# A nanobody against malonate decarboxylase subunit delta

The target is malonate decarboxylase subunit delta from Acidocella.

Target sequence: MEQFQIRIEPARPAPGGRRLASLGVNASGNLELLVERSLPPGEAVFDIATAATGFRDLWEAVISDLCARLPVGGLHFSINDGGARPDVVGLRLMQGAALMEQPA

Starting nanobody, numbered sequentially along the chain: QVQLVESGGGLVQAGGSLRLSCAASERIDSINAMGWFRQAPGKEREFVAAIVRFLGRTDYADSVKGRFTISRDNNKNTISLQMNSLKPEDTAVYYCAADSGEAVDVDSDDYDHWGQGTQVTVSS

Backbone model:
């Protein structure tokens, strides 16, 4: 079990007005995700708890790629990962960001 | 299928309090998110409060922040809404909602299971 934080600054402000979204399942080989609109609009934070140790660089690469493609500024992502593959991680993070883009 | 039953509604004077309860037919610690919505006559249904399973995070409509508290009791398999400092504007039918899927924006009305509602009437 490993925990760490990745901060992205600058980040393009996330559109929309939703404050809280939840997705994913509490199951092995999957992840669950909570997204909160709680930060200044130019930064994003990812708090990661993962069952797989030694993969911080991979998380940074996946998250950096996401933030280059999507405006996530202002969003705080909380992640509980049961060992999801990088493509599942990327998909879940994109889904979470998309939920937050809905109007308030 | 998750079935939800609300209780605890009634008539109360302004400034008073009520506690609503929602009983679920399945264990609530396996339900992704649950919430309360309300609908006044002639108005669209609006978000009141929600609680998610992951980290127990809550969200509230701005109009009820500081007055209403959502809580979860896994032993009784219920969620509750404590409503304090009630105003006539809080008069509505209150609905319990649950999301049994993988994803929910907690302040949208995209929940997939709904109760039949309980009437709350606040007299001035």
């Amino acid at each position: 079990m490993e925990q760490f934080q990745i901060r992205i600054e600058p980040a393009r402000p996330a559109p929309g007005g939703r404050r809280l979204a939840s997705l994913g399942v509490n199951a092995s080989g999957n992840l669950e995700l909570l997204v909160e609109r709680s930060l200044p609009p130019g930064e994003a934070v990812f708090d990661i708890a993962t069952a797989a140790t030694g993969f911080r660089d991979l998380w940074e690469a996946v998250i950096s790629d996401l933030c280059a493609r999507l405006p996530v500024g202002g969003l705080h992502f909380s992640i509980n990962d049961g060992g999801a593959r990088p493509d599942v991680v990327g998909l879940r993070l994109m889904q979470g960001a998309a939920l937050m883009e809905q109007p308030a | 299928q998750v079935q939800l039953v609300e209780s605890g509604g009634g008539l109360v004077q302004a400034g008073g309090s009520l506690r609503l309860s929602c009983a679920a037919s399945e264990r609530i610690d396996s339900i992704n998110a649950m919430g309360w919505f309300r609908q006044a006559p002639g108005k669209e249904r609006e978000f009141v409060a929600a609680i998610v399973r992951f980290l127990g995070r809550t969200d509230y409509a701005d109009s009820v922040k500081g007055r209403f508290t959502i809580s979860r009791d896994n032993n009784k398999n219920t969620i509750s809404l404590q409503m304090n400092s009630l105003k006539p504007e809080d008069t509505a039918v209150y609905y319990c909602a649950a999301d049994s899927g993988e994803a929910v924006d907690v302040d949208s009305d995209d929940y997939d299971h709904w109760g039949q509602g309980t009437q709350v009437t606040v007299s001035s």

All structures and outcomes described here are computed predictions, and none has been checked by experiment.

## 1. V52G

With V52G, in the binder's CDR2, the modelled interaction gets much weaker. In the parent, V52 rests against S22 on a target strand, while the mutant has no reliably predicted binding pose. Glycine removes the side chain and frees the backbone, so the swap may both open a cavity and loosen the loop. The starting design remains the parent.

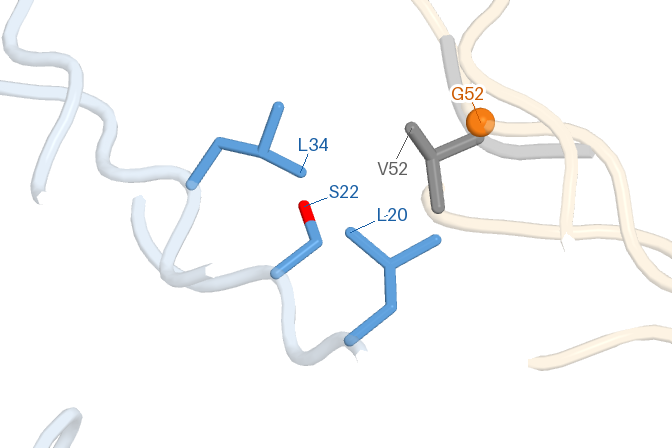
V52G laid onto the parent's pose, with the old side chain in gray, the new residue in orange and target L20, S22 and L34 in blue. Dashes in these pictures mark polar contacts in a single prediction; the text follows the consensus of the predictions, so the two can differ.

## 2. A103Y

The CDR3 swap A103Y leaves the modelled interface about as good as before. Alanine lies against target L23. Tyrosine keeps that contact and reaches Q95 on a target helix, packing against it and forming a hydrogen bond, while binder V52 picks up target L20. These additions bring no net benefit, for reasons the contacts do not reveal, and alanine stays.

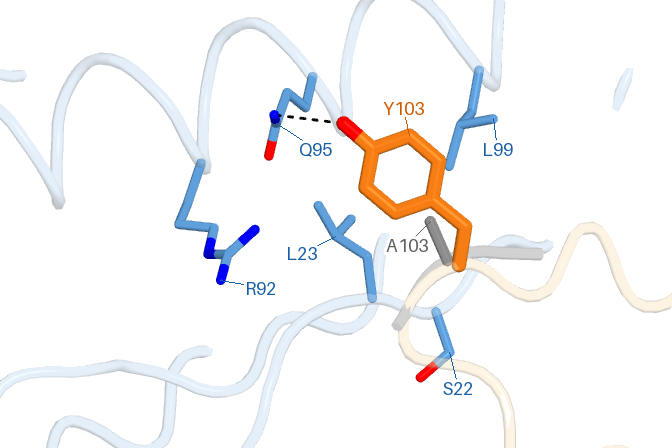
A103Y with target S22, L23, R92, Q95 and L99.

## 3. R57K

R57K, in CDR2, makes little difference to predicted binding. The parent's arginine lies across target L20 and L34 and forms a salt bridge with target E36. Lysine gives up L20 but keeps L34, packs against E36 and preserves the bridge. Both residues carry a positive charge at the end of a long aliphatic stem, which probably explains why either serves. The parent keeps its arginine.

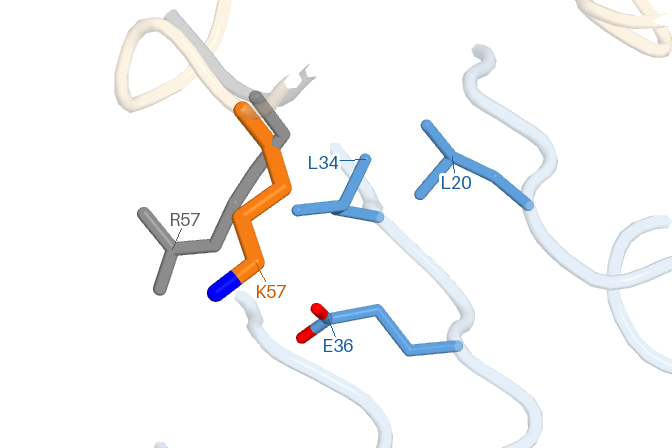
R57K beside target L20, L34 and E36.

## 4. D107Y

The CDR3 mutant D107Y is a far better predicted binder. Aspartate only grazes the target's loop residues R18 and R19. Tyrosine packs against target R18 and L20 and hydrogen-bonds to the backbone of R19 and L20, although binder D105 loses its packing against R18.

The gain plausibly comes from tyrosine's dual character: its ring can cover leucine and the stem of an arginine, while its hydroxyl can engage polar backbone atoms. This mutant becomes the parent.

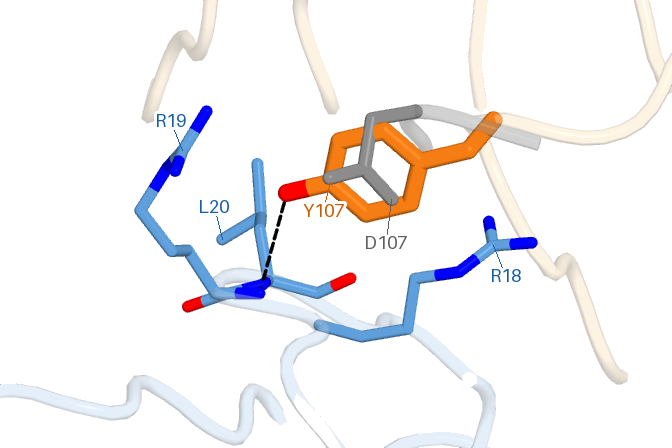
D107Y with target R18, R19 and L20.

## 5. R57I

The modelled interface deteriorates sharply with R57I. Arginine touches target L20, L34 and E36 and pairs with the charge of E36, whereas isoleucine reaches only L34. Elsewhere, binder L55 loses contact with target L34, and binder V104 loses its backbone hydrogen bond to target S22. Although the nearby leucines might seem to suit isoleucine, a short, neutral side chain apparently cannot replace arginine's reach and charge. The swap is dropped.

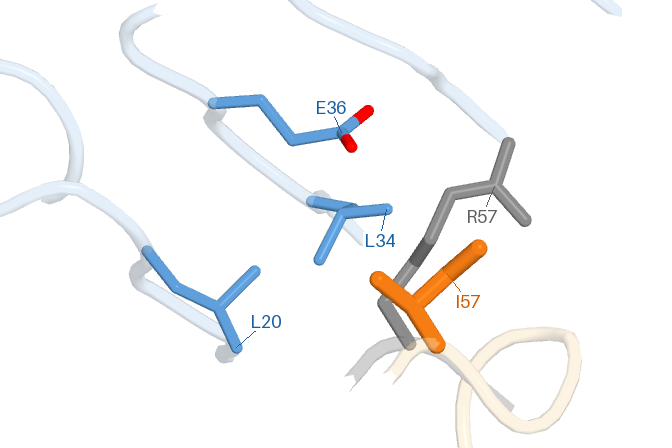
R57I among target L20, L34 and E36.

## 6. D105L

D105L, in CDR3, is expected neither to help nor to hurt appreciably. Aspartate forms a salt bridge with target R18, while leucine merely brushes target R18 and L99. Losing the bridge costs little, perhaps because this ion pair is exposed to water, which competes for both charges. The parent is unchanged.

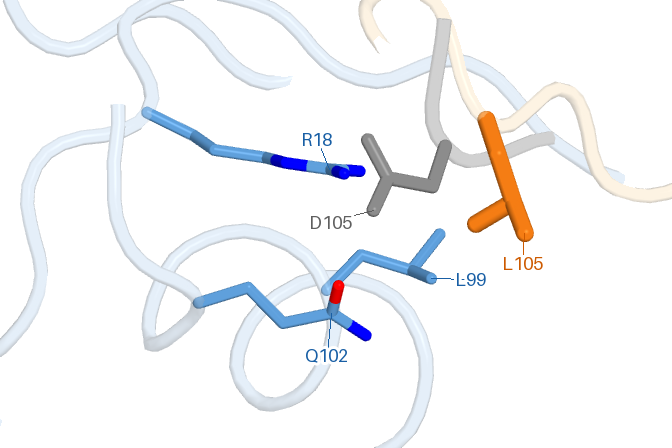
D105L near target R18, L99 and Q102.

## 7. E102H

The CDR3 swap E102H makes the modelled interaction weaker. The parent's glutamate forms a backbone-to-backbone hydrogen bond with target G24, packs against target V25 and makes a salt bridge with R92 on a target helix. Histidine preserves the G24 and V25 contacts, but as a mostly neutral residue it offers R92 no countercharge. The missing bridge is the likely cause, and E102 is retained.

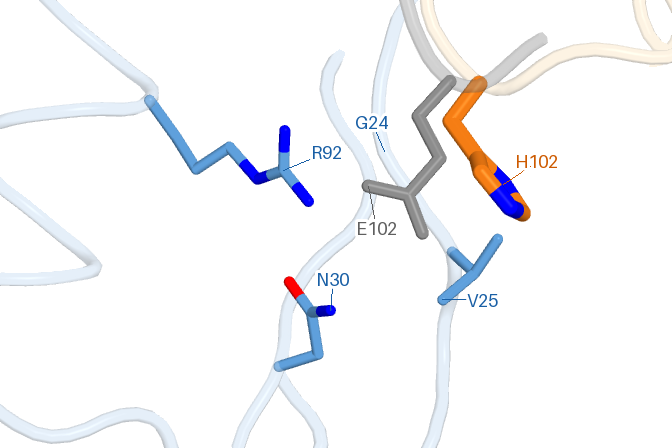
E102H with target G24, V25, N30 and R92.

## 8. A103V

With A103V in CDR3, the modelled interface improves. In the current parent, alanine makes only glancing contact with target S22 and L23, whereas valine packs against L23. A compact, branched hydrocarbon seems to fit this leucine well. Tyrosine also touched L23 in an earlier parent without benefit, so shape probably matters more than added bulk. The new parent carries A103V and D107Y.

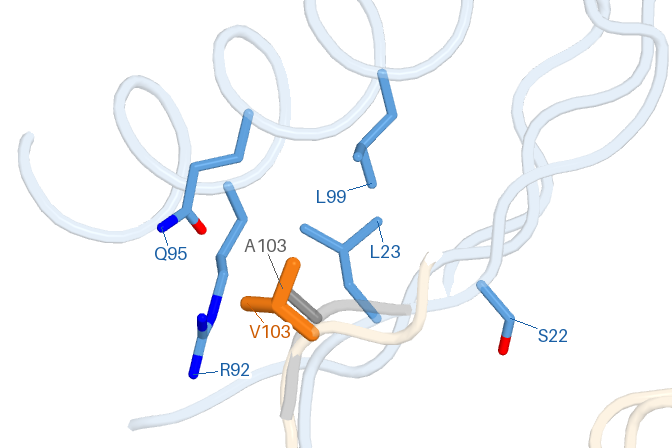
A103V with target S22, L23, R92, Q95 and L99.

## 9. V52H

V52H gives a much poorer predicted binder. Valine's contact with target S22 gives way to a complex that cannot be modelled with confidence, so no specific histidine contact can be blamed. Since both glycine and a larger, polar ring fare badly here, the position seems to need something close to valine in size and character. V52 stays.

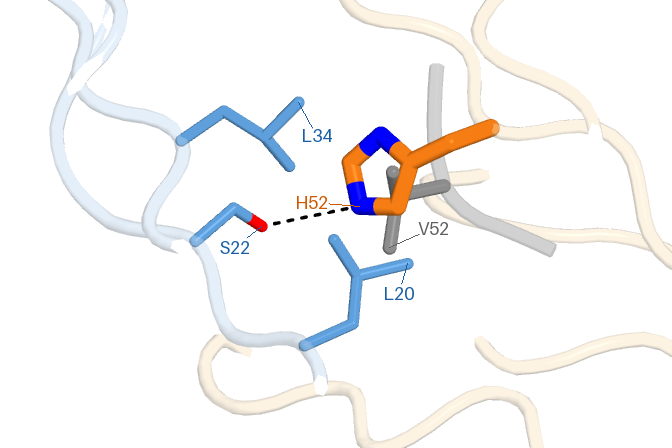
V52H near target L20, S22 and L34.

## 10. R57Y

R57Y is expected to hurt binding substantially. Tyrosine packs against target L20, L34 and E36, just as arginine does, but cannot form the salt bridge with E36. Binder D59 also loses contact with target L20, and binder Y107 loses its hydrogen bond to the backbone of target R19. Set beside the tolerated lysine, this suggests that covering the same surface is insufficient without a positive charge. The mutant is set aside.

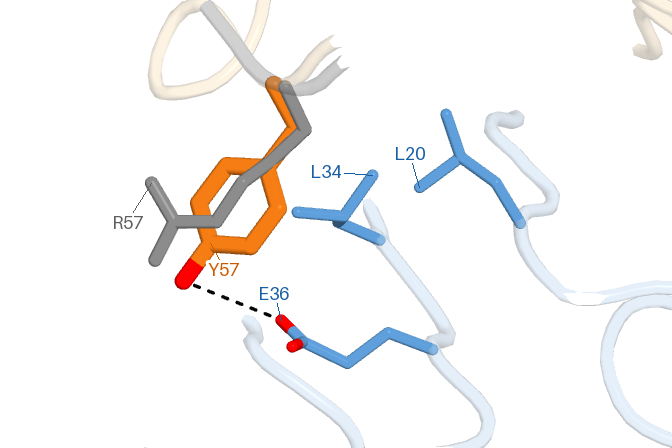
R57Y against target L20, L34 and E36.

## 11. D59N

The modelled interaction becomes far weaker with the CDR2 swap D59N. In the parent, aspartate packs against target R19 and L20 and forms a salt bridge with R19. Asparagine retains only L20. Because the two side chains are nearly the same shape, the result points to the negative charge as what holds R19. Aspartate is kept.

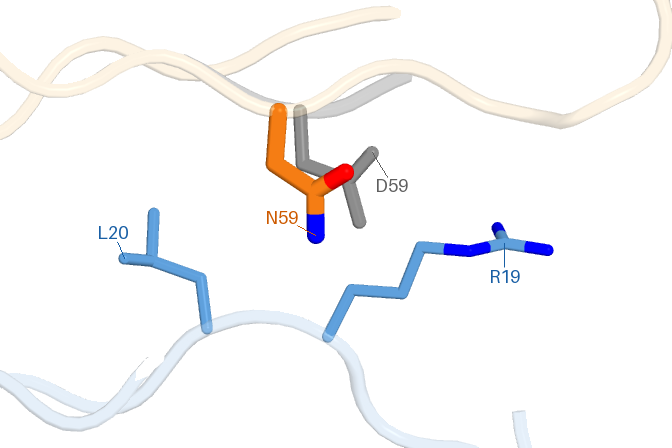
D59N beside target R19 and L20.

## 12. E102R

The E102R mutant is a poorer predicted binder than the parent. Arginine keeps the backbone hydrogen bond to target G24, which needs no particular side chain, but loses glutamate's packing against target V25 and its salt bridge with target R92. Repulsion between the arginines may contribute, though the loss shared with histidine is the ion pair. E102 again stays in place.

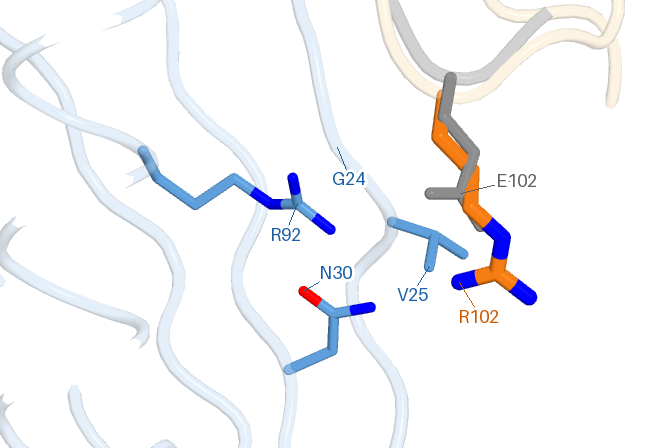
E102R with target G24, V25, N30 and R92.

## 13. R57I

When R57I is made in the parent that now carries V103, the modelled interface deteriorates, though less severely than before. Isoleucine touches both target L20 and L34 this time, but arginine's packing and salt bridge with target E36 are gone, and binder D59 loses contact with L20. Hydrophobic contact again seems unable to compensate for the charge, and the swap is not carried forward.

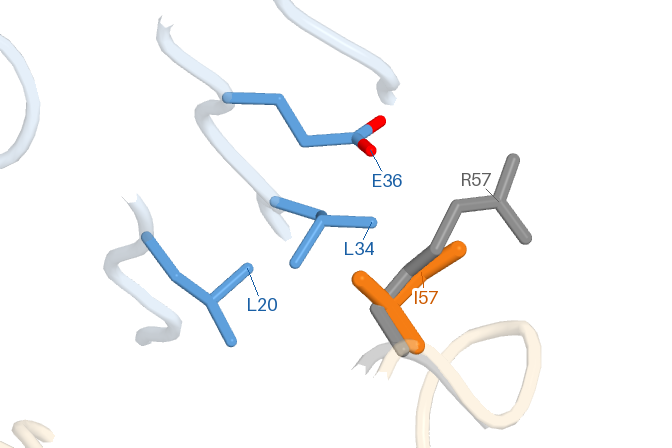
R57I with target L20, L34 and E36.

## 14. N32Q

N32Q, in CDR1, makes the modelled interaction stronger. Asparagine hydrogen-bonded to target S22 in the starting design, but in the current parent it only skims target G24. Glutamine packs against target S22 and L23 and hydrogen-bonds to S22 and the backbone of G24. Binder V52 gains contact with target L20 and binder R53 gains a hydrogen bond to the G24 backbone, while binder V104 loses its backbone bond to S22.

The extra methylene probably brings the amide within comfortable reach of its partners. This mutant becomes the parent.

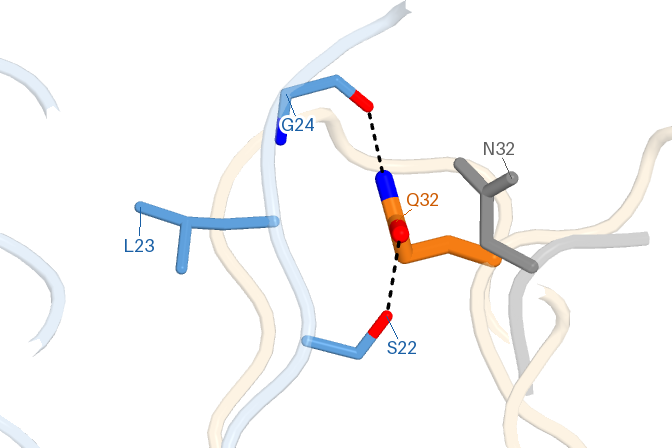
N32Q with target S22, L23 and G24.

## 15. Q32Y

Q32Y is expected to hurt binding. Glutamine's hydrogen bonds and packing along target S22, L23 and G24 disappear, and tyrosine lies against the target's E32 instead. Binder R53 also loses its hydrogen bond to the G24 backbone. A rigid ring seems unable to follow this stretch of the target as a flexible amide can. The parent keeps Q32.

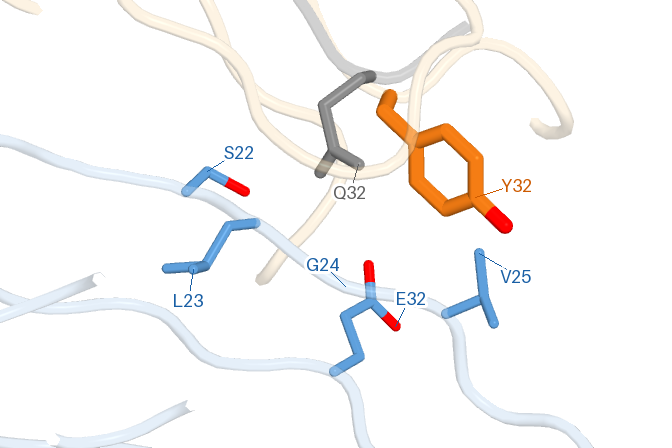
Q32Y with target S22, L23, G24, V25 and E32.

## 16. R53H

With R53H in CDR2, the modelled interaction gets weaker. Arginine forms a salt bridge with target E32 and a hydrogen bond to the backbone of target G24, whereas the shorter histidine scarcely reaches E32. Binder Q32 also loses its hydrogen bond to target S22 and its packing against S22 and L23, and the return of binder V104's backbone bond to S22 does not make up for this. R53 may therefore help position Q32 as well as supplying charge. Arginine is retained.

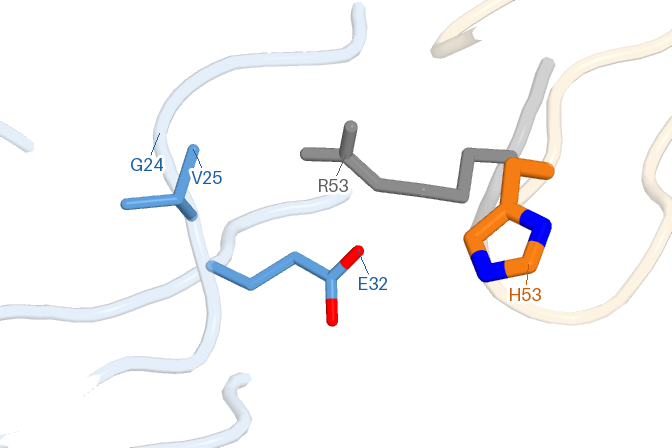
R53H near target G24, V25 and E32.

## The resulting design

The best design overall combines N32Q, A103V and D107Y. It is a far better predicted binder than the starting nanobody, and its interface is modelled with confidence.

Final sequence: QVQLVESGGGLVQAGGSLRLSCAASERIDSIQAMGWFRQAPGKEREFVAAIVRFLGRTDYADSVKGRFTISRDNNKNTISLQMNSLKPEDTAVYYCAADSGEVVDVYSDDYDHWGQGTQVTVSS

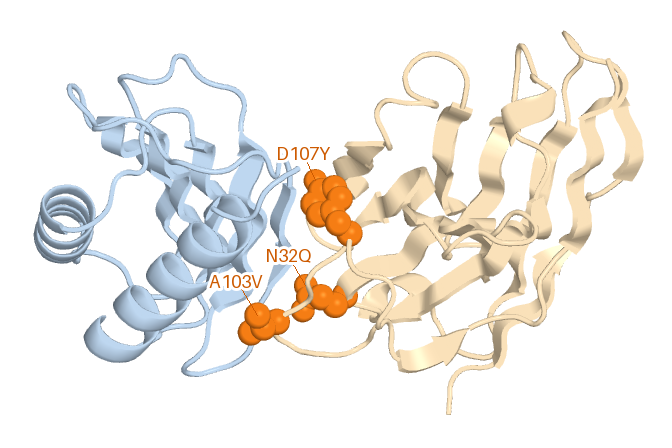
The final complex, with the target in pale blue, the binder in pale orange and the side chains that differ from the start as orange spheres.

## What this target wants from a binder

The predictions favor close packing along the target's R18 to V25 stretch. On the binder, that means tyrosine at 107 for the R18 to L20 segment, valine at 103 against L23, valine at 52 against L20 and S22, and glutamine at 32 to hydrogen-bond with S22 and G24. Binder F54 covers target E32 to L34 and S78 to N80, but it was never varied, so its importance is unknown.

They also favor matched charges: arginine or lysine at binder 57 for target E36, arginine at 53 for target E32, aspartate at 59 for target R19, and glutamate at 102 for target R92. The bridge from binder D105 to target R18 appears dispensable.

The swaps to avoid, on these predictions, are those that remove the charge at binder 53, 57, 59 or 102, put glycine or histidine at 52, or place tyrosine at 32. Bulk alone is not favored either, since tyrosine at 103 adds contacts without improving the modelled interface.